# Shaping a minibinder for a sporulation protein

The binder covers a largely helical surface, with an adjoining loop, on a stage 0 sporulation protein A homolog from Eubacteriales. Every structure and outcome here comes from computer prediction, not measurement.

Target: MIDAKYILVVEDNDKNLRLLKDFLESQGYTVQAAKSGRECLDLAAACNPGLILMDIQMPDIDGITVTNLLKKEEKTAQIPIVAITAMVMKGDKERILQSGCDGYLEKPVKFDLLLEMVQKWF

Starting binder, 87 residues: MTVFDLAILAAEKTKEERKEELKNASPEELKEVLDKFDKLIKMLKRHKEESPEDEEFSESVDKQIEKKQELYDEIKELYEEIKKKYQ

Computed backbone of the complex, before any changes:
Amino acid sequence: MIDAKYILVVEDNDKNLRLLKDFLESQGYTVQAAKSGRECLDLAAACNPGLILMDIQMPDIDGITVTNLLKKEEKTAQIPIVAITAMVMKGDKERILQSGCDGYLEKPVKFDLLLEMVQKWF
Amino acid sequence: MTVFDLAILAAEKTKEERKEELKNASPEELKEVLDKFDKLIKMLKRHKEESPEDEEFSESVDKQIEKKQELYDEIKELYEEIKKKYQ
Repeated sequence: MIDAKYILVVEDNDKNLRLLKDFLESQGYTVQAAKSGRECLDLAAACNPGLILMDIQMPDIDGITVTNLLKKEEKTAQIPIVAITAMVMKGDKERILQSGCDGYLEKPVKFDLLLEMVQKWF
Repeated sequence: MTVFDLAILAAEKTKEERKEELKNASPEELKEVLDKFDKLIKMLKRHKEESPEDEEFSESVDKQIEKKQELYDEIKELYEEIKKKYQ
């Protein structure tokens, strides 16, 4: 039996989450969803995803803070994290990469760039 | 990397560059790409229809549909061109 690694998508907007999940599943990936930073921390620790797609701008927990926490814990530190962000201001890219994120995607997420990033890190 | 992967990743390239990327694809491979783009466009349309009141989401999805339709039409033209050469 092959245990398929999965992609953890962290997104609080239900429509965006469903679209991302449907697209990735259509490409043959196994996907789990987290709607909050707390849920992301719990699932990453329990299930060890192969890649986390992290919406940085969540209403209750800063995705950069979540990234820092994941990178500090031995169990989750090696999981690639790709940030999804509406942050387009000067300096935002450096701040995201300094947090330990392995890549970033701008909102609205374009499928071609998403596929490229998934193929690179997953 | 599949031919579909090449086609979708070439979305930001010129028409000439995309044609060059795909010129060695077989008719069978191009047909598979067309089928996959068709399924993707249908999926995008379904998500738009399920969220009719969200204008920002609908606009984002419409832009993706429009781009994917453009690529589909372009690849279909290439497919028909290459299919004739194999006849």

Each round mutates the running best, initially the starting binder.

## Helix 3 and the following loop

Round 1. Are H47F and D54Y predicted to strengthen binding?

Result: No, predicted binding weakens greatly, leaving no reliable pose. Binder His47 lies against target Arg18, Leu19 and Asp22, hydrogen-bonding to Asp22, while binder Asp54 forms a salt bridge with target Lys15. Phenylalanine cannot make that hydrogen bond, and tyrosine lacks the charge; either loss could matter.

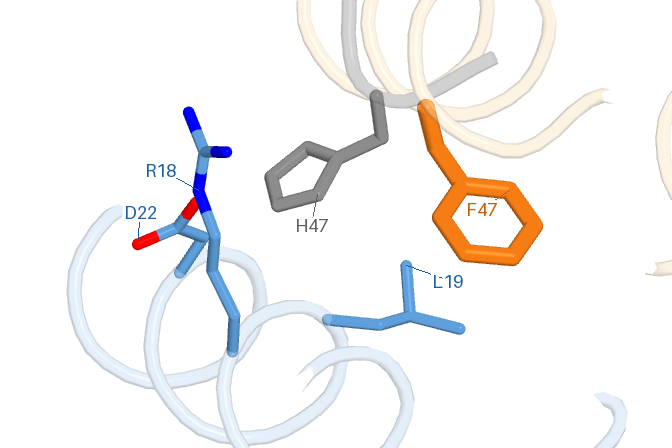
H47F beside target Arg18, Leu19 and Asp22, with the old side chain gray, the new orange and target residues blue. The close-ups each come from a single predicted structure, whose polar contacts are dashed; the text goes by what most predictions agree on, which may be fewer bonds.

Round 2. What do E50T and S51F mean for target engagement?

Result: Probably much weaker engagement, with no dependable placement. Threonine gives up binder Glu50's salt bridge to target Arg18. Phenylalanine may also crowd the loop where the small Ser51 meets target Lys15.

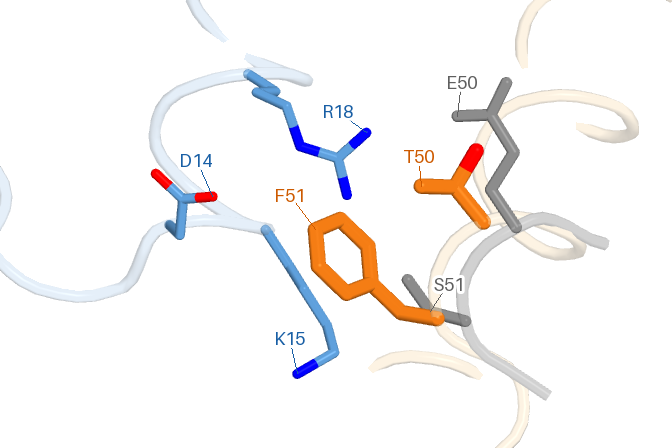
S51F and E50T, overlaid on the earlier pose, near target Asp14, Lys15 and Arg18.

Round 3. Do L44Y and D54E loosen or tighten the modelled grip?

Result: They loosen it sharply, and the pose becomes uncertain. Binder Leu44 rests on target Phe111, where tyrosine may be too large. Glutamate keeps Asp54's charge, but its extra length could misalign the bridge to target Lys15.

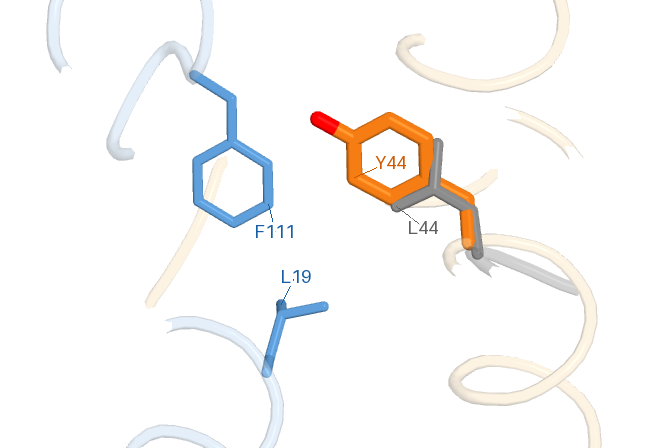
L44Y with target Leu19 and Phe111.

## Helix 1 and its partners across the interface

Round 4. Do F4Y and S51N give stronger predicted binding?

Result: Yes, and both enter the running best. Binder Phe4 only grazes target Gln27, whereas tyrosine packs against it and adds a hydrogen bond. Asn51 keeps serine's contact with target Lys15, while binder Asp5 loses its hydrogen bond to target Gln119. Neither mutation can be credited alone.

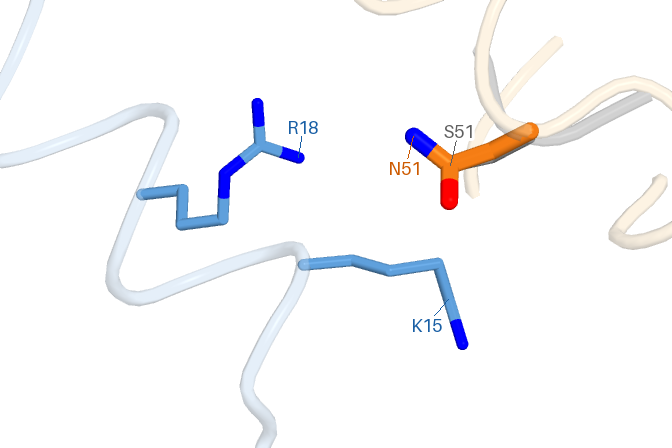
S51N beside target Lys15 and Arg18.

Round 5. How should Y4A and N51L affect engagement?

Result: Probably far weaker engagement, without a credible pose. Alanine removes the ring and hydroxyl that meet target Gln27. Leucine puts a hydrophobic group beside target Lys15, which may prefer a polar neighbour.

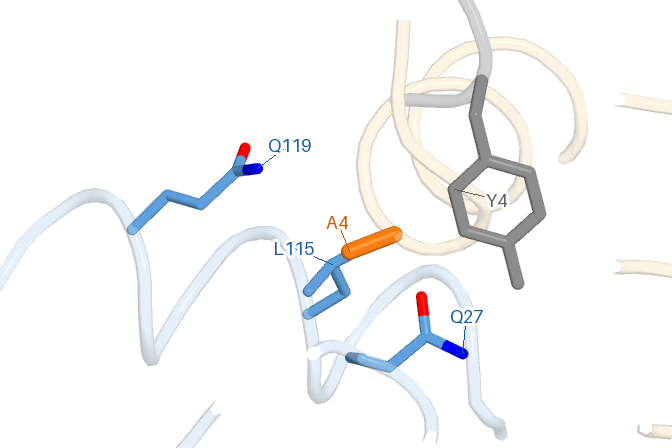
Y4A, overlaid on the earlier pose, with target Gln27, Leu115 and Gln119.

Round 6. Do I8L, M43L and I82V weaken or strengthen the computed hold?

Result: They weaken it. Binder position 8 keeps target Leu115 and position 43 keeps target Asp22, but both lose target Phe23, plausibly costing hydrophobic burial. Position 82, in helix 4, has no steady target contact either way.

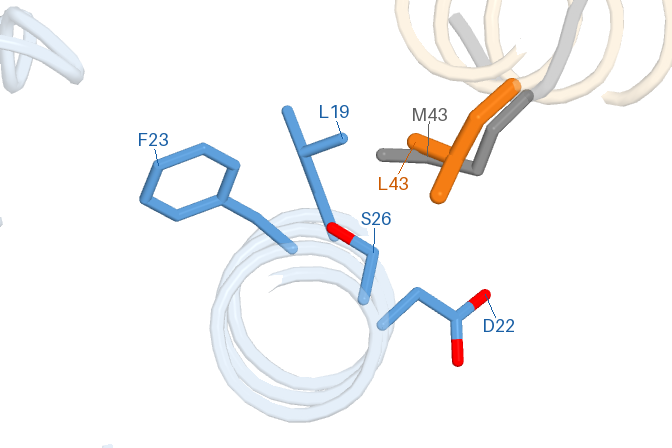
M43L among target Leu19, Asp22, Phe23 and Ser26.

Round 7. Is binding expected to improve with D5S and N51Y?

Result: No, predicted binding weakens. Binder Tyr51 still meets target Lys15, and Ser5, like the aspartate, only brushes target Gln119. Elsewhere, binder Tyr4 loses its hydrogen bond to target Gln27, Ile8 leaves target Leu115, and Leu9 leaves target Glu116. This suggests that helix 1 sits less snugly.

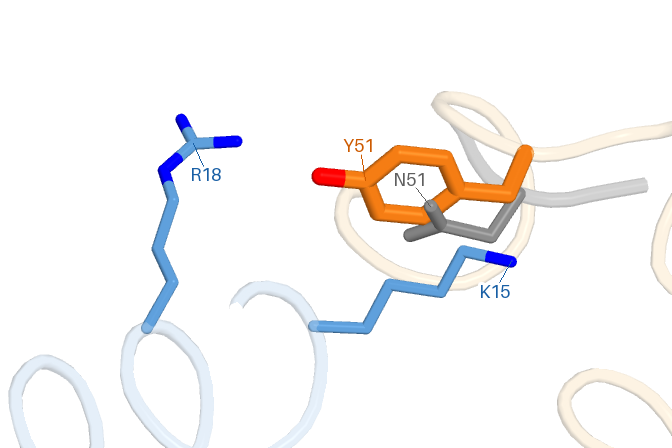
N51Y near target Lys15 and Arg18.

Round 8. What follows for engagement from L9I and Q64I?

Result: Probably weaker engagement. Binder Leu9 packs against target Leu115 and Glu116, but isoleucine merely skims Glu116 and Gln119. In helix 4, Ile64 retains target Phe111 but cannot make glutamine's hydrogen bond to the target Val109 backbone. Gains between binder Asp5 and target Gln119, and binder Met43 and target Leu19, apparently fail to compensate.

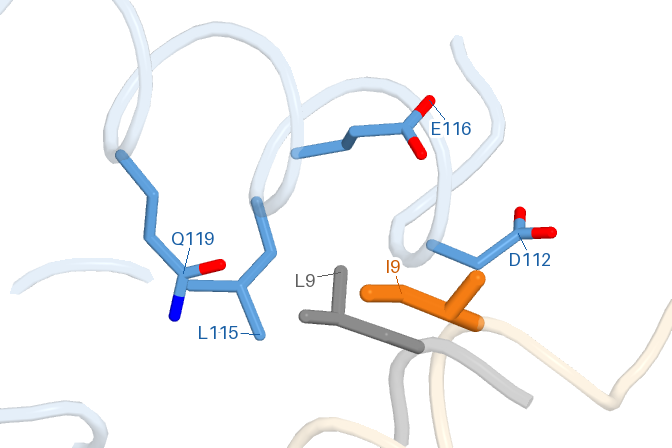
L9I with target Asp112, Leu115, Glu116 and Gln119.

## The charged patch and the target loop

Round 9. Do H47Y, E50D and S60V loosen or tighten the predicted grip?

Result: They loosen it greatly, and no trustworthy pose remains. Tyrosine may not reproduce binder His47's bond to target Asp22, and aspartate may fall short of target Arg18. Valine enlarges binder Ser60, which only grazes target Pro108.

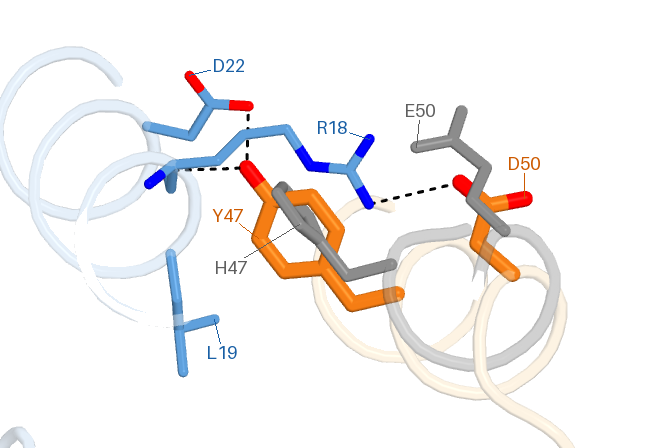
H47Y and E50D facing target Arg18, Leu19 and Asp22.

Round 10. Do E12Y and D54L strengthen modelled binding?

Result: No, it weakens drastically, with no settled pose. Replacing binder Glu12, in the loop after helix 1, should ease repulsion from target Asp112. Leucine at 54, however, forfeits the salt bridge to target Lys15, the likelier cost.

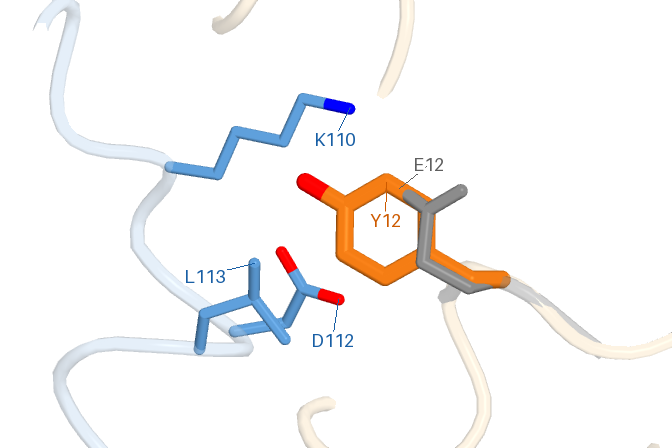
E12Y, overlaid on the earlier pose, near target Lys110, Asp112 and Leu113.

Round 11. What is the expected effect of I8N and F57Y on engagement?

Result: Probably weaker engagement. Binder Asn8 trades packing on target Phe23 and Leu115 for a hydrogen bond to target Gln27, seemingly a poor exchange. Tyr57 keeps phenylalanine's contacts with target Lys15 and Leu19. Binder Asp54 stops packing against Lys15, and Glu12 is no longer close to target Asp112.

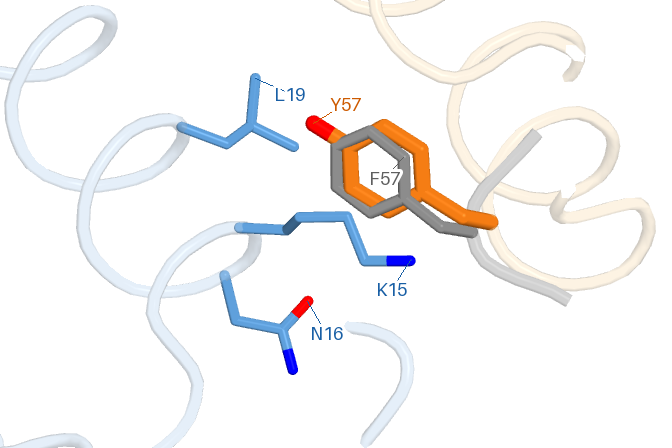
F57Y beside target Lys15, Asn16 and Leu19.

Round 12. Do A11S and H47F weaken or strengthen the modelled hold?

Result: They weaken it severely, leaving the placement unresolved. Serine adds a hydroxyl where binder Ala11 touches target Asp112. Phe47 again removes the hydrogen bond to target Asp22, and the repetition casts suspicion on it.

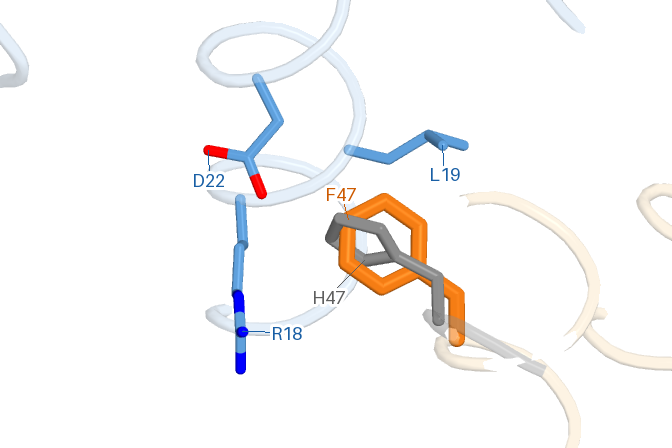
H47F with target Arg18, Leu19 and Asp22.

Round 13. Do H47W and F57I bring stronger predicted binding?

Result: No, it falls steeply, and the pose is unreliable. Tryptophan can donate a hydrogen bond but may be too bulky for histidine's place by target Asp22. Isoleucine removes the flat ring covering target Lys15 and Leu19.

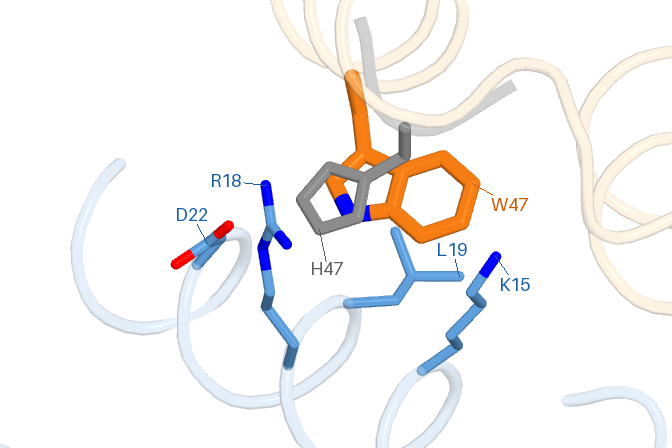
H47W among target Lys15, Arg18, Leu19 and Asp22.

Round 14. How might F57Y and Q64Y change engagement?

Result: Probably much weaker engagement, with no convincing pose. Binder Tyr57 keeps its contacts in round 11, so suspicion leans toward Tyr64. Its rigid ring may fit badly where glutamine reaches the target Val109 backbone and Phe111.

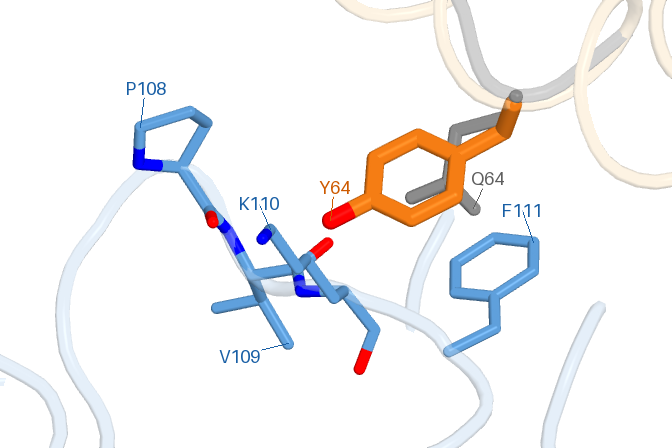
Q64Y, overlaid on the earlier pose, by target Pro108, Val109, Lys110 and Phe111.

## The hydrophobic patch and its surroundings

Round 15. Do I8L, K19R and K68M loosen or tighten the computed grip?

Result: They tighten it, and all are carried forward. Binder Leu8 holds target Phe23 and Leu115 as isoleucine does, so leucine alone need not cause round 6's loss. Binder position 19, in helix 2, makes no steady contact, and Met68 gives up lysine's faint touch on target Phe111. These contacts do not explain the gain.

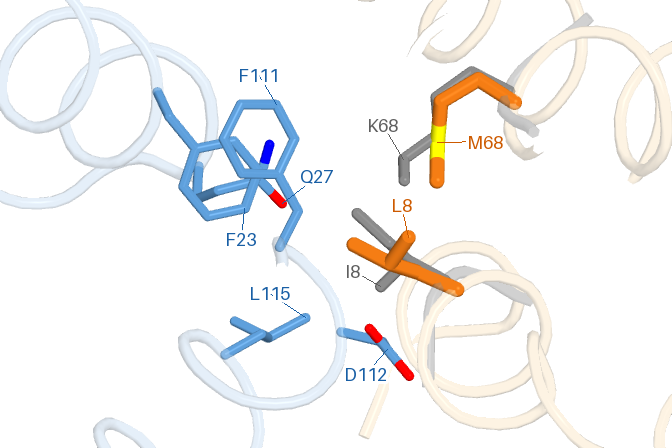
I8L and K68M with target Phe23, Gln27, Phe111, Asp112 and Leu115.

Round 16. Are M43W and L44F predicted to improve binding?

Result: No, predicted binding is far weaker and the pose doubtful. Binder Met43 fits against target Asp22, Phe23 and Phe111, with Leu44 also on Phe111. Two larger, stiffer side chains probably overfill this space.

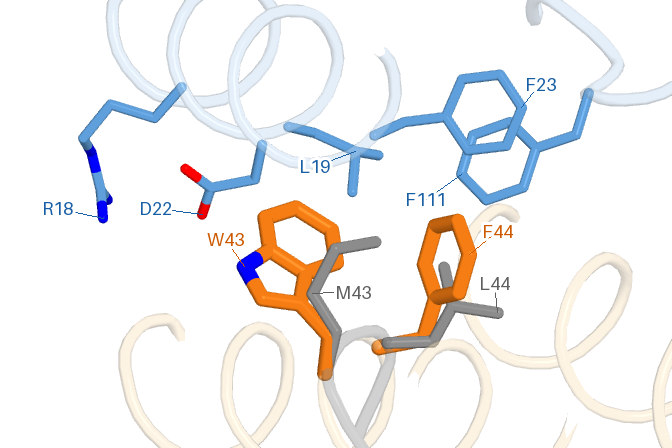
M43W and L44F, overlaid on the earlier pose, with target Arg18, Leu19, Asp22, Phe23 and Phe111.

Round 17. What should E12Y and Q64R do to engagement?

Result: Probably little change, so the running best stays. Binder Tyr12 replaces a like-charge encounter with packing on target Lys110 and Asp112, and Met43 gains target Leu19. Arg64 keeps the backbone hydrogen bond to target Val109 and packing on Phe111, but loses glutamine's bond to the Phe111 backbone. Gains and losses may cancel.

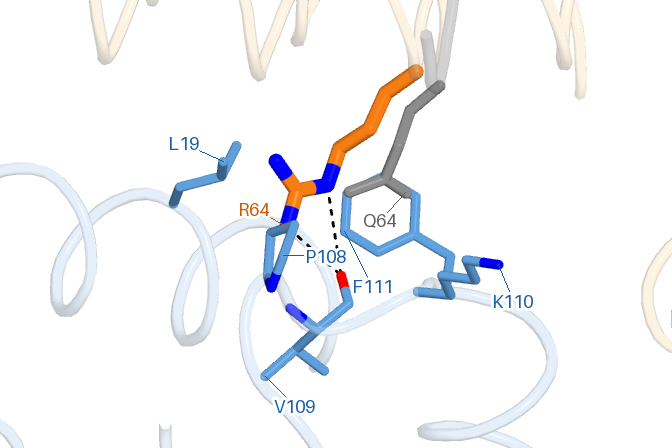
Q64R near target Leu19, Pro108, Val109, Lys110 and Phe111.

Round 18. Do Y4F and E21I weaken or strengthen the predicted hold?

Result: They strengthen it, and both are kept. Restoring binder Phe4 surrenders the hydrogen bond to target Gln27, evidently dispensable here. Position 21, in helix 2, stays clear of steady contact. Binder Asp5 gains packing on target Leu115 and Leu8 on target Asp112, so helix 1 may settle better.

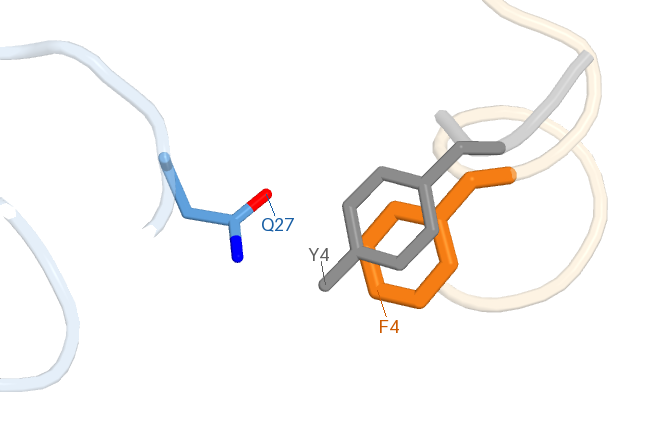
Y4F beside target Gln27.

## The whole interface

The round 18 design is the overall best, with a confident modelled interface and far better predicted binding than the start. It carries I8L, K19R, E21I, S51N and K68M.

Final binder: MTVFDLALLAAEKTKEERREILKNASPEELKEVLDKFDKLIKMLKRHKEENPEDEEFSESVDKQIEKMQELYDEIKELYEEIKKKYQ

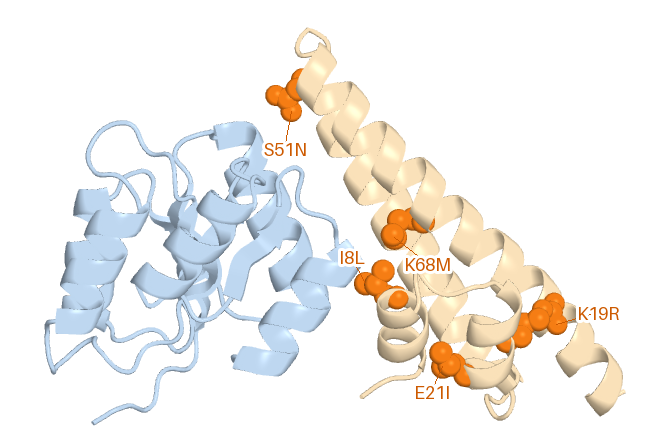
The final complex, target pale blue and binder pale orange, with side chains that differ from the start as orange spheres.

What does this target want? Since mutations come in groups, individual preferences are inferences.

At the charged patch, the predictions favor binder His47 against target Asp22, Glu50 against target Arg18, and Asp54 against target Lys15. A small polar residue at binder 51 and an aromatic ring at 57 complete the cover over target Lys15 and Leu19.

On target Phe23, Phe111 and Leu115, they favor moderately sized hydrophobic side chains: binder Leu8, Leu9, Leu40, Met43 and Leu44. At the target loop they favor a flexible hydrogen-bond donor at binder 64, with glutamine reaching the Val109 and Phe111 backbone.

They argue against larger rings at binder 43, 44, 47 or 64, bulky residues at 51, and a polar residue at 8. Altering the acids at 50 and 54 also looks risky, even when their charge is preserved.